Substitutions in an antibody Fv modelled against a NifU C-terminal domain

The target was the NIF system FeS cluster assembly NifU C-terminal domain-containing protein from Chloroflexota.

Target sequence: MREKVEEVLRKIRPSLGGTAVALIDFNEGIVKVKILTSSCAAGVPKDMALEILEDQLKEEVPEVKEVIAE

Starting Fv, numbered sequentially along each chain: VH: EVQLVESGGGVVQPGRSLRLSCAASGFTFDDLSMHWVRQAPGKGLEWVAVIGYRNYGEYYADSVKGRFTISRDNSKSTLYLQMNNLRAEDTAVYYCARRPNHHSVTPGGFLFAFAYWGQGTLVTVSS VL: QSVLTQPPSVSAAPGQKVTISCSGSSSNIGSFAVSWYQQLPGTAPKLLIYDNSERPSGIPDRFSGSKSGTSATLGITGLQTGDEADYYCGTFDSSRIGYVFGGGTKLTVL

Here is the predicted structure of the unmutated complex.
């Protein structure tokens, strides 16, 4: 489960530009992440990053119910 | 079948307000970000606004910031655009738009594309 | 002035090939996936290409997309009179925190 979530995080990274997402926890269908933004590189805003991530996770990891940010 | 139907367009005077609606069907409305895109007569496409589905981020083109408000009512599967202090340059056909379904080679790339469009509703701002 | 620059018009004869360019910057095309739209007269836009080069179901393979650096290109081969339309590129722009379109290109099939 956790390995599949981390694979999705790796796959979406190019779509986020300079915005990075780190996995904090995956428990009972809830994926918790930390959103890291950079002043040096163009990136999507945090809430767009969360939408991209949740959308892709629900497609690839059926156990995912929700994605939340720290 | 995905359907998007805009309504609420019409002729209004400058400085007045108008609210557009977009009725959505054929998909789970509250799982998707939704957009407004406009096109002035004889001109190109201009993106107007987006509203997210969970964290409810709202982002606007600079041309409409402070005057327009995007909102949604998930219980009615309806997207709204509240347009205040209208100007002549806001005259356009207004489309609601939705991203493609999942399934791309580059995950997340589909959030920057509009696969489904309504027929549009015309707003004319004229004295 | 549109954020993304496209030629105002292109033309070619039936059966020929055209390309339509879309020029942007590192804050848009250089960082994010590009889409292309066809708009036939009097209709809503239709998605032709997303994710730089992917075709939605129902789009024939004579439509192609590519991206290099801060520029994107739509290619159309085997031109048909029904391809006569306006064509737009679009992508996310991080400096504006929003979506941006090109100014559009009118394709005439002579």
């Amino acid at each position: 489960m956790r390995e599949k979530v981390e694979e999705v995080l790796r796959k979406i990274r190019p779509s986020l530009g300079g915005t990075a997402v780190a996995l904090i926890d995956f428990n009972e269908g809830i994926v918790k992440v930390k959103i890291l933004t950079s002043s040096c590189a163009a990136g999507v805003p945090k809430d767009m990053a969360l939408e991209i991530l949740e959308d892709q996770l629900k497609e690839e990891v059926p156990e995912v119910k929700e994605v939340i940010a720290e | 079948e995905v359907q998007l139907v805009e309504s609420g367009g019409g002729v209004v005077q400058p400085g007045r307000s108008l609210r557009l609606s977009c009725a959505a069907s054929g998909f789970t409305f509250d799982d998707l970000s939704m957009h407004w895109v406009r096109q002035a007569p004889g001109k190109g496409l201009e993106w107007v606004a987006v509203i997210g589905y969970r964290n409810y981020g709202e982002y606007y083109a600079d041309s409409v910031k402070g005057r327009f408000t995007i909102s949604r009512d998930n219980s009615k599967s309806t997207l709204y655009l509240q347009m205040n202090n209208l100007r002549a340059e806001d005259t356009a056909v207004y489309y609601c738009a939705r991203r493609p379904n999942h399934h791309s080679v580059t995950p997340g790339g589909f959030l920057f594309a509009f696969a489904y469009w309504g027929q549009g509703t015309l707003v004319t701002v004229s004295s | 002035q549109s954020v993304l620059t496209q030629p105002p018009s292109v033309s070619a004869a039936p059966g020929q090939k055209v390309t339509i360019s879309c020029s942007g910057s590192s804050s848009n095309i250089g960082s994010f996936a590009v889409s292309w739209y066809q708009q036939l007269p009097g209709t809503a836009p239709k998605l032709l290409i997303y994710d730089n080069s992917e075709r939605p179901s129902g789009i024939p393979d004579r439509f192609s997309g590519s991206k290099s650096g801060t520029s994107a290109t739509l290619g159309i081969t085997g031109l048909q009179t029904g391809d006569e339309a306006d064509y737009y590129c679009g992508t996310f722009d991080s400096s504006r925190i929003g979506y941006v379109f090109g100014g559009g290109t009118k394709l005439t099939v002579l």

None of these binders was made or assayed; all structures and binding effects are computed predictions.

Mutant 1. For target binding, VH Y53N with VH F110Y was predicted to be neutral. In CDR-H2, VH Y53 had rested against target E51 and E54 and hydrogen-bonded to E54, whereas asparagine made only a backbone hydrogen bond to E51. In CDR-H3, VH Y110 lost the phenylalanine's contact with target D55. Neither original ring appeared essential.

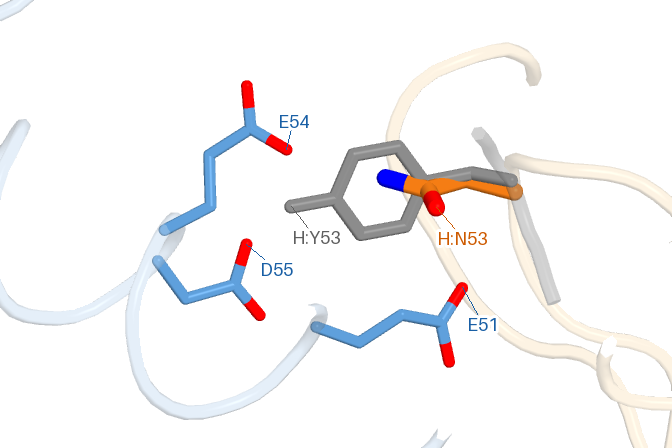
VH Y53N beside target E51, E54 and D55, with the old side chain gray, the new one orange and target residues blue. Only one of the repeated predictions is pictured each time, with dashes for its possible hydrogen bonds; the text goes by what most predictions agree on, which may be fewer bonds.

Mutant 2. With VH S33H and VH G52Y, binding was expected to be on par with the running best's. Histidine in CDR-H1 kept the side-chain hydrogen bond to target E51 but lost serine's backbone bond. The tyrosine reached target D47 and M48, which glycine had not, while VH Y59 lost its bond to D47. Gains and losses may have cancelled.

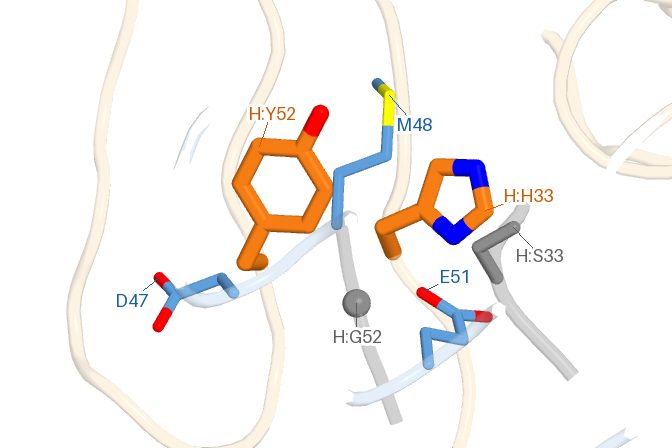
VH G52Y and S33H with target D47, M48 and E51.

Mutant 3. Against the running best, the VH Y53K and VH G57K variant tied on predicted affinity. VH K53 formed salt bridges with target E54 and D55, and VH K57 lay against target D47 in place of glycine's backbone hydrogen bond. The charges were complementary, but exposed salt bridges often barely repay the cost of displacing water.

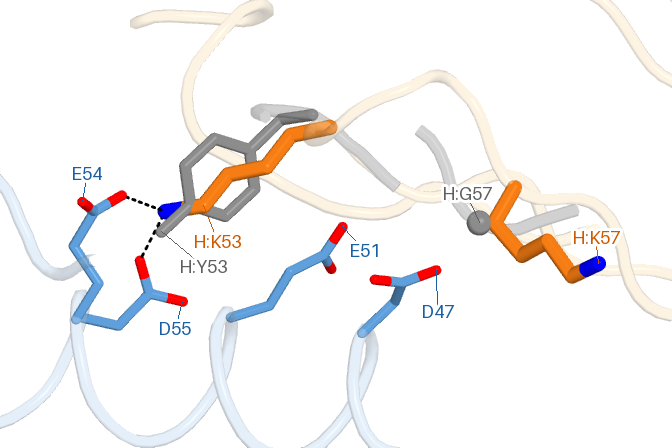
VH Y53K and G57K with target D47, E51, E54 and D55.

Mutant 4. VH S33H with VL I97V had a neutral influence on modelled binding. This time the histidine touched target E51 without either of serine's hydrogen bonds. In CDR-L3, valine preserved isoleucine's contact with target P45, suggesting that the smaller aliphatic side chain sufficed.

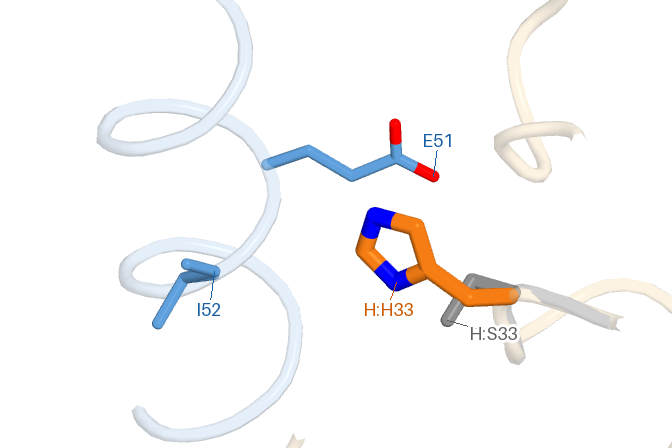
VH S33H with target E51 and I52, the old binder overlaid on the new pose.

Mutant 5. Together, VH Y53E and VH F110L left predicted affinity about the same. Glutamate gave up tyrosine's contacts for a backbone hydrogen bond to target E51, and leucine left target D55 and only grazed Q56. New contacts from VH N55 to target E51 and E54, and from VH Y56 to target M48, may have compensated. The starting design thus remained the running best.

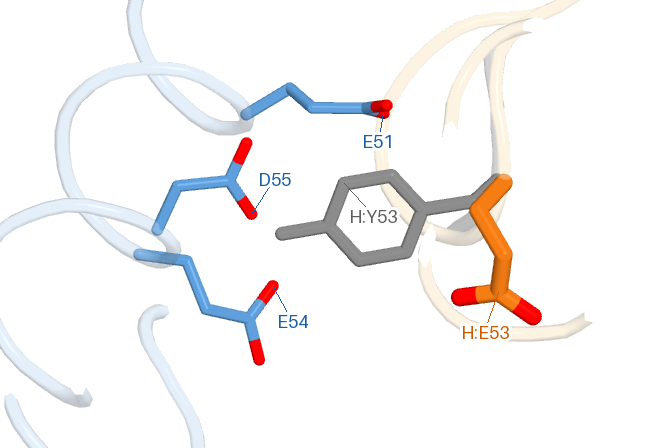
VH Y53E with target E51, E54 and D55.

Mutant 6. The VH Y59F and VH F112N variant lost predicted affinity. VH Y59 had covered target P45, D47 and M48 and hydrogen-bonded to D47, while VH F112 had touched target V44. The mutant could not be placed reliably on the target, so removal of the hydroxyl, loss of the hydrophobic VH F112 ring, or both could have been responsible.

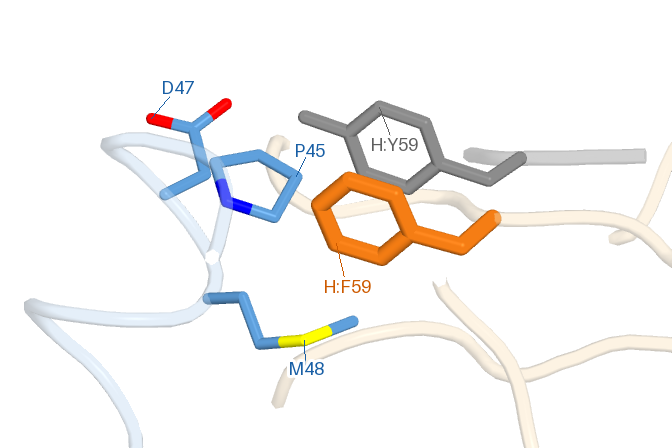
VH Y59F with target P45, D47 and M48.

Mutant 7. The combination of VH S33V, Y56Q and Y59E was predicted to be strongly detrimental to binding. Its binding geometry was too uncertain to assign contacts. Valine lacks the hydroxyl that had bonded to target E51, and VH Y56 had only brushed target D47. Glutamate replaced the ring over target P45 and M48 with a charge that D47 would plausibly repel.

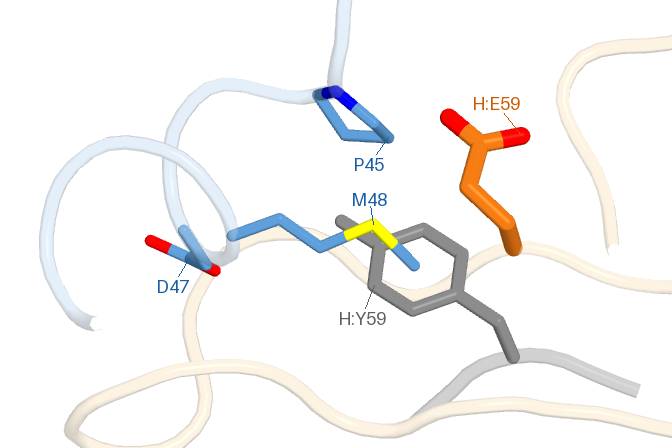
VH Y59E with target P45, D47 and M48.

Mutant 8. For the VH L32F and VH G57K variant, binding was expected to be stronger than the running best's. VH L32 had grazed target E51, and phenylalanine made no stable contact; lysine again lay against target D47. Nearby, VH Y53 gained hydrogen bonds to target E51 and D55, and VH R54 reached target L50. Since VH G57K had also appeared in a tie, the phenylalanine may have helped indirectly by repositioning the loops, although it was never tried alone. Both substitutions were carried forward.

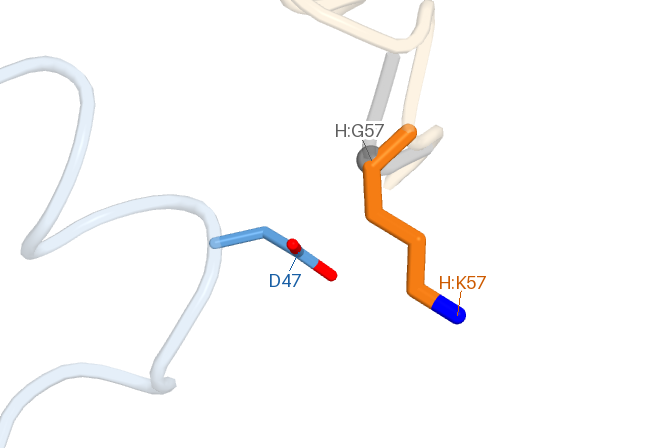
VH G57K with target D47.

Mutant 9. Against the new running best, the variant with VH R54M, VH N55T and VL F32P lost on predicted affinity. Methionine kept contact with target L50 and E51 but lacked arginine's salt bridge to target E54 and hydrogen bond to the V67 backbone. Threonine preserved the bond to target D47. In CDR-L1, proline lost the ring's contacts with target G17 and V44. The arginine and phenylalanine replacements were therefore the likelier causes.

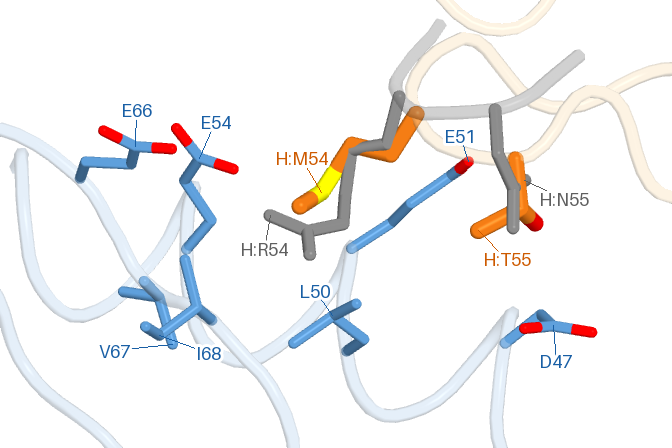
VH R54M and N55T with target D47, L50, E51, E54, E66, V67 and I68.

Mutant 10. VH Y59G with VH F112K strongly disfavored binding in the model. The two rings had covered target P45 and M48, and no dependable complex emerged without them. Glycine offers no side chain and lysine brings charge to a nonpolar patch, so both probably suited this surface poorly.

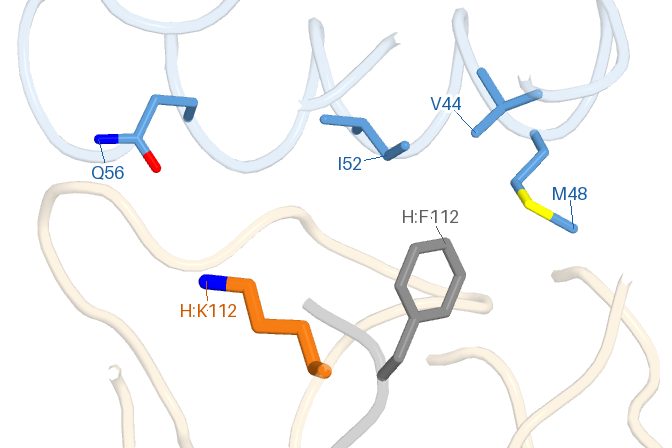
VH F112K with target V44, M48, I52 and Q56.

Mutant 11. VH N55R with VL F32W sharply decreased predicted affinity. Arginine lost asparagine's hydrogen bond to target D47 and only skimmed E51. Tryptophan kept contact with target V44 but touched L16 instead of G17. The lost bond or a poorer fit of the larger ring may have mattered, but these modest changes did not fully explain so large a drop.

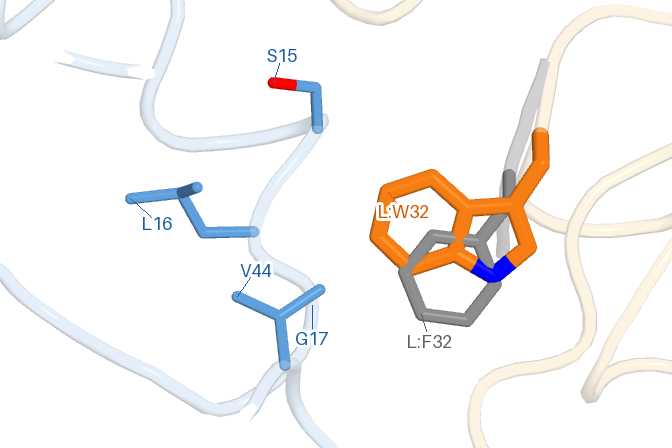
VL F32W with target S15, L16, G17 and V44.

Mutant 12. The VH G109I and VL S31R variant gained predicted affinity. Where glycine had made no stable contact, isoleucine nestled against target K11, I12 and Q56, taking over the K11 and I12 contacts from VH P107. Arginine reached target G17, whereas serine had only grazed P14. Target E59 also gained a salt bridge from VH R99 and contact with VH F110. Added nonpolar burial by CDR-H3 was a plausible, though not isolated, cause. Both substitutions joined the running best.

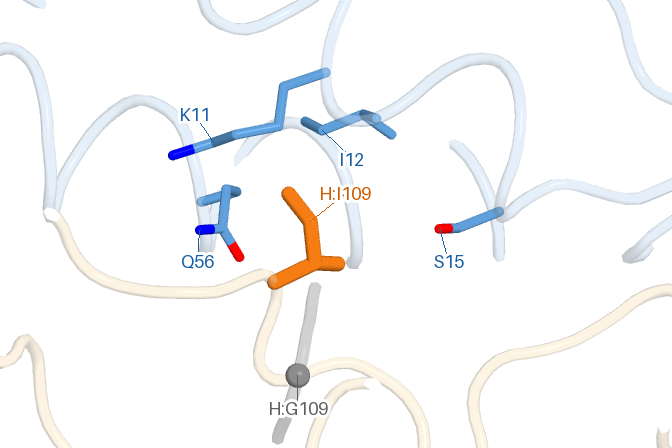
VH G109I with target K11, I12, S15 and Q56.

Mutant 13. As far as predicted binding went, VH H102A, T106S and L111F were jointly beneficial. Alanine sat against target E59, giving up histidine's backbone bond to it and contact with E60. Serine brushed target K11 and E60, where threonine had made no lasting contact. Leucine had touched target S15 and I52, while phenylalanine spanned M48, E51 and I52, leaving S15 to VH I109. The larger ring may have covered this helix face more fully. All three were carried forward.

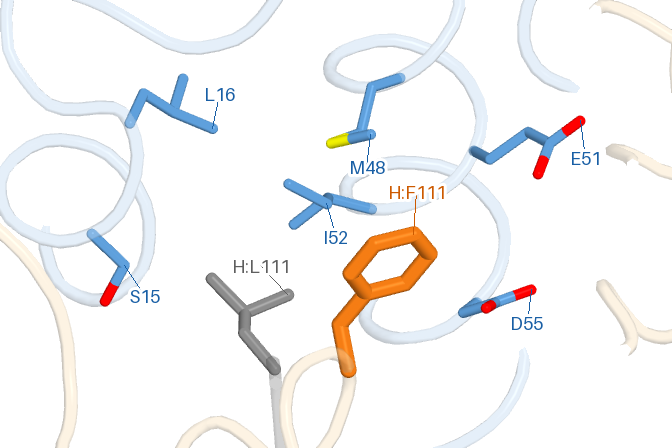
VH L111F with target S15, L16, M48, E51, I52 and D55.

Mutant 14. With VH Y59L and VL F92Y, binding was expected to be far weaker than the running best's. Leucine hardly reached target P45 and M48, which tyrosine had covered. VL Y92 retained phenylalanine's contacts with target V44 and M48, but brought a hydroxyl to that nonpolar site. The hydrogen bonds from VH S33 to target E51 and VH P107 to target K11 also disappeared.

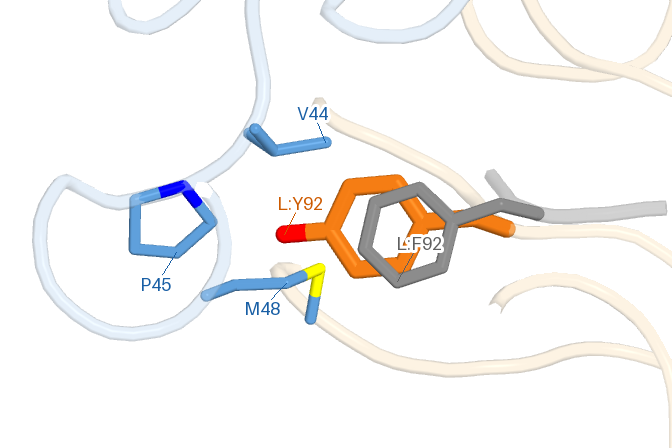
VL F92Y with target V44, P45 and M48.

Mutant 15. The VH S106Q and VL F92Y variant lost to the running best on predicted affinity. Glutamine gave up serine's marginal contacts with target K11 and E60, and tyrosine again touched target V44 and M48. These contacts explained little. Two losses sharing VL F92Y cast suspicion on its hydroxyl, while the larger drop in mutant 14 suggested a further cost from VH Y59L.

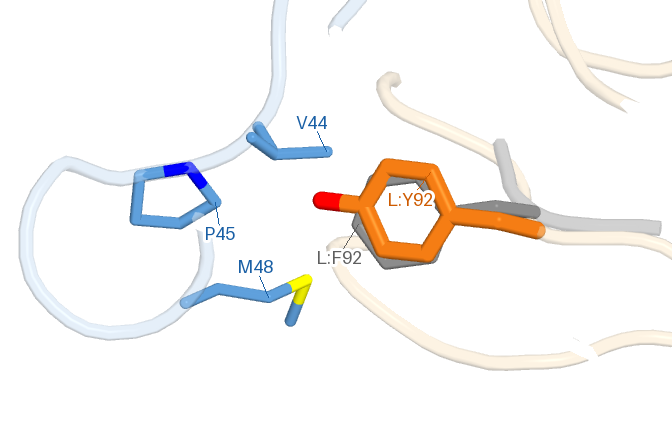
VL F92Y with target V44, P45 and M48.

Mutant 16. VH P107L with VL F92G strongly disfavored modelled binding. Leucine touched target K11 but lost proline's backbone hydrogen bond to it and contact with E60. Glycine abandoned target V44 and M48, and the Fv shifted on the target. Removing a rigid loop residue and an aromatic anchor together probably loosened the fit.

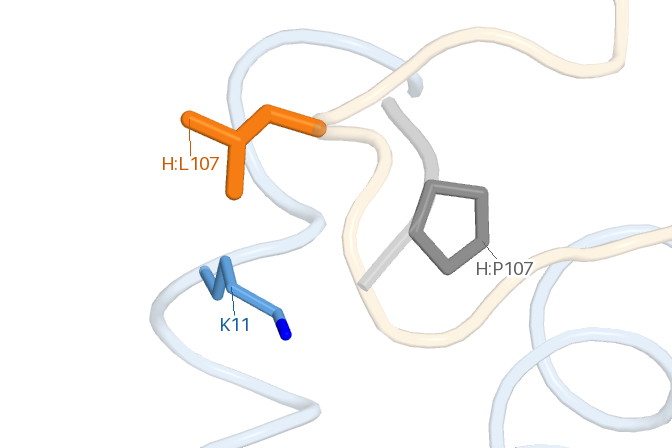
VH P107L with target K11, the old binder overlaid on the new pose.

Mutant 17. Together, VH D31N, R54N and F111K greatly decreased predicted affinity. VH position 31 stayed marginal to target D55. VH N54 replaced the salt bridge to target E54 with a hydrogen bond and no longer reached L50 or V67. VH K111 formed a salt bridge with target E51 and still touched I52, but lost M48. The new ion pair apparently could not make up for the missing ring and arginine.

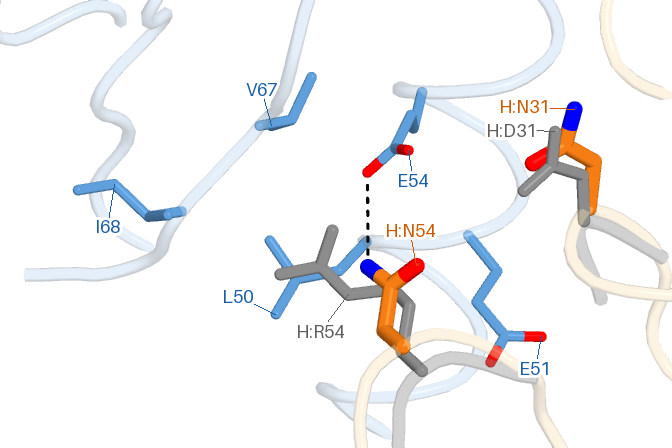
VH R54N and D31N with target L50, E51, E54, V67 and I68.

Mutant 18. The variant with VH S33D, VH R99K and VL S94N lost much of its predicted affinity. Aspartate replaced serine's hydrogen bond to target E51 with a nearby like charge. Lysine kept the salt bridge to target D55 but not arginine's close packing. Asparagine bonded to the backbone of target A41 and A42, where serine had bonded only to A42. Repulsion at target E51 was a likely contributor, along with lost backbone bonds from CDR-H3 to target K11 and Q56.

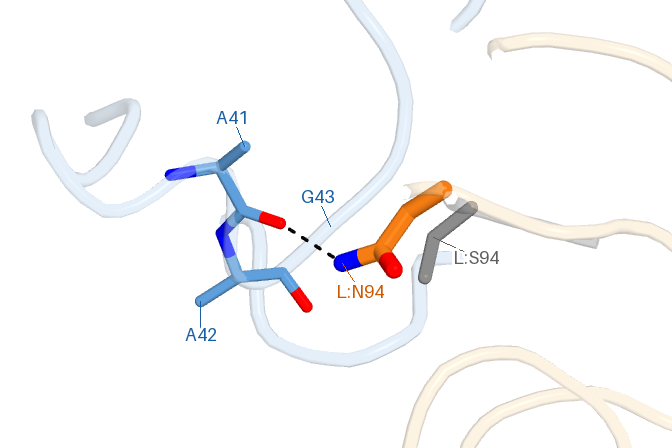
VL S94N with target A41, A42 and G43.

Mutant 13 was the best design overall, with a confidently modelled interface and far stronger predicted binding than the start. It carried VH L32F, G57K, H102A, T106S, G109I and L111F, and VL S31R.

Final sequence: VH: EVQLVESGGGVVQPGRSLRLSCAASGFTFDDFSMHWVRQAPGKGLEWVAVIGYRNYKEYYADSVKGRFTISRDNSKSTLYLQMNNLRAEDTAVYYCARRPNAHSVSPGIFFFAFAYWGQGTLVTVSS VL: QSVLTQPPSVSAAPGQKVTISCSGSSSNIGRFAVSWYQQLPGTAPKLLIYDNSERPSGIPDRFSGSKSGTSATLGITGLQTGDEADYYCGTFDSSRIGYVFGGGTKLTVL

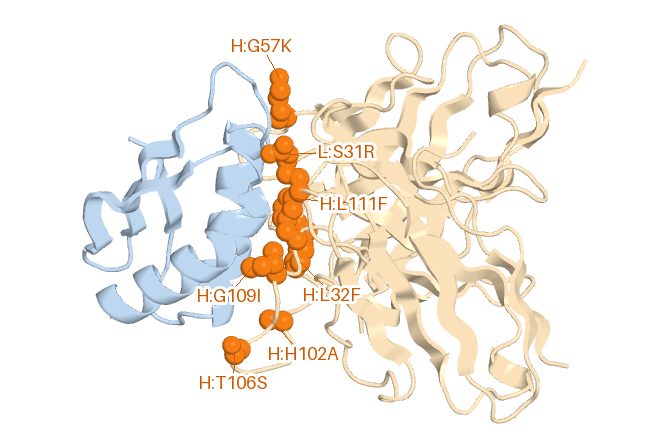
The final complex, with the target pale blue, the binder pale orange and side chains that differ from the start as orange spheres.

Although no substitution was tried alone, the predictions favored broad hydrophobic cover of target V44, P45, M48 and I52. Aromatic side chains at VH Y59, F111 and F112 and VL F32 and F92 supplied it. They also favored an aliphatic side chain at VH 109 against target K11, I12 and Q56, with proline retained at VH 107.

Along the acidic helix, the predictions favored arginine at VH 54 and 99 for target E54 and D55, and neutral hydrogen-bond donors at VH 33 and 55 for target E51 and D47. VH 53, VH 110 and VL 97 tolerated change, at least in the starting design. The substitutions to avoid were those that shrank or added polarity to the rings over the nonpolar patch, enlarged VL F32, removed VH R54, or placed an acid at VH 33 or 59.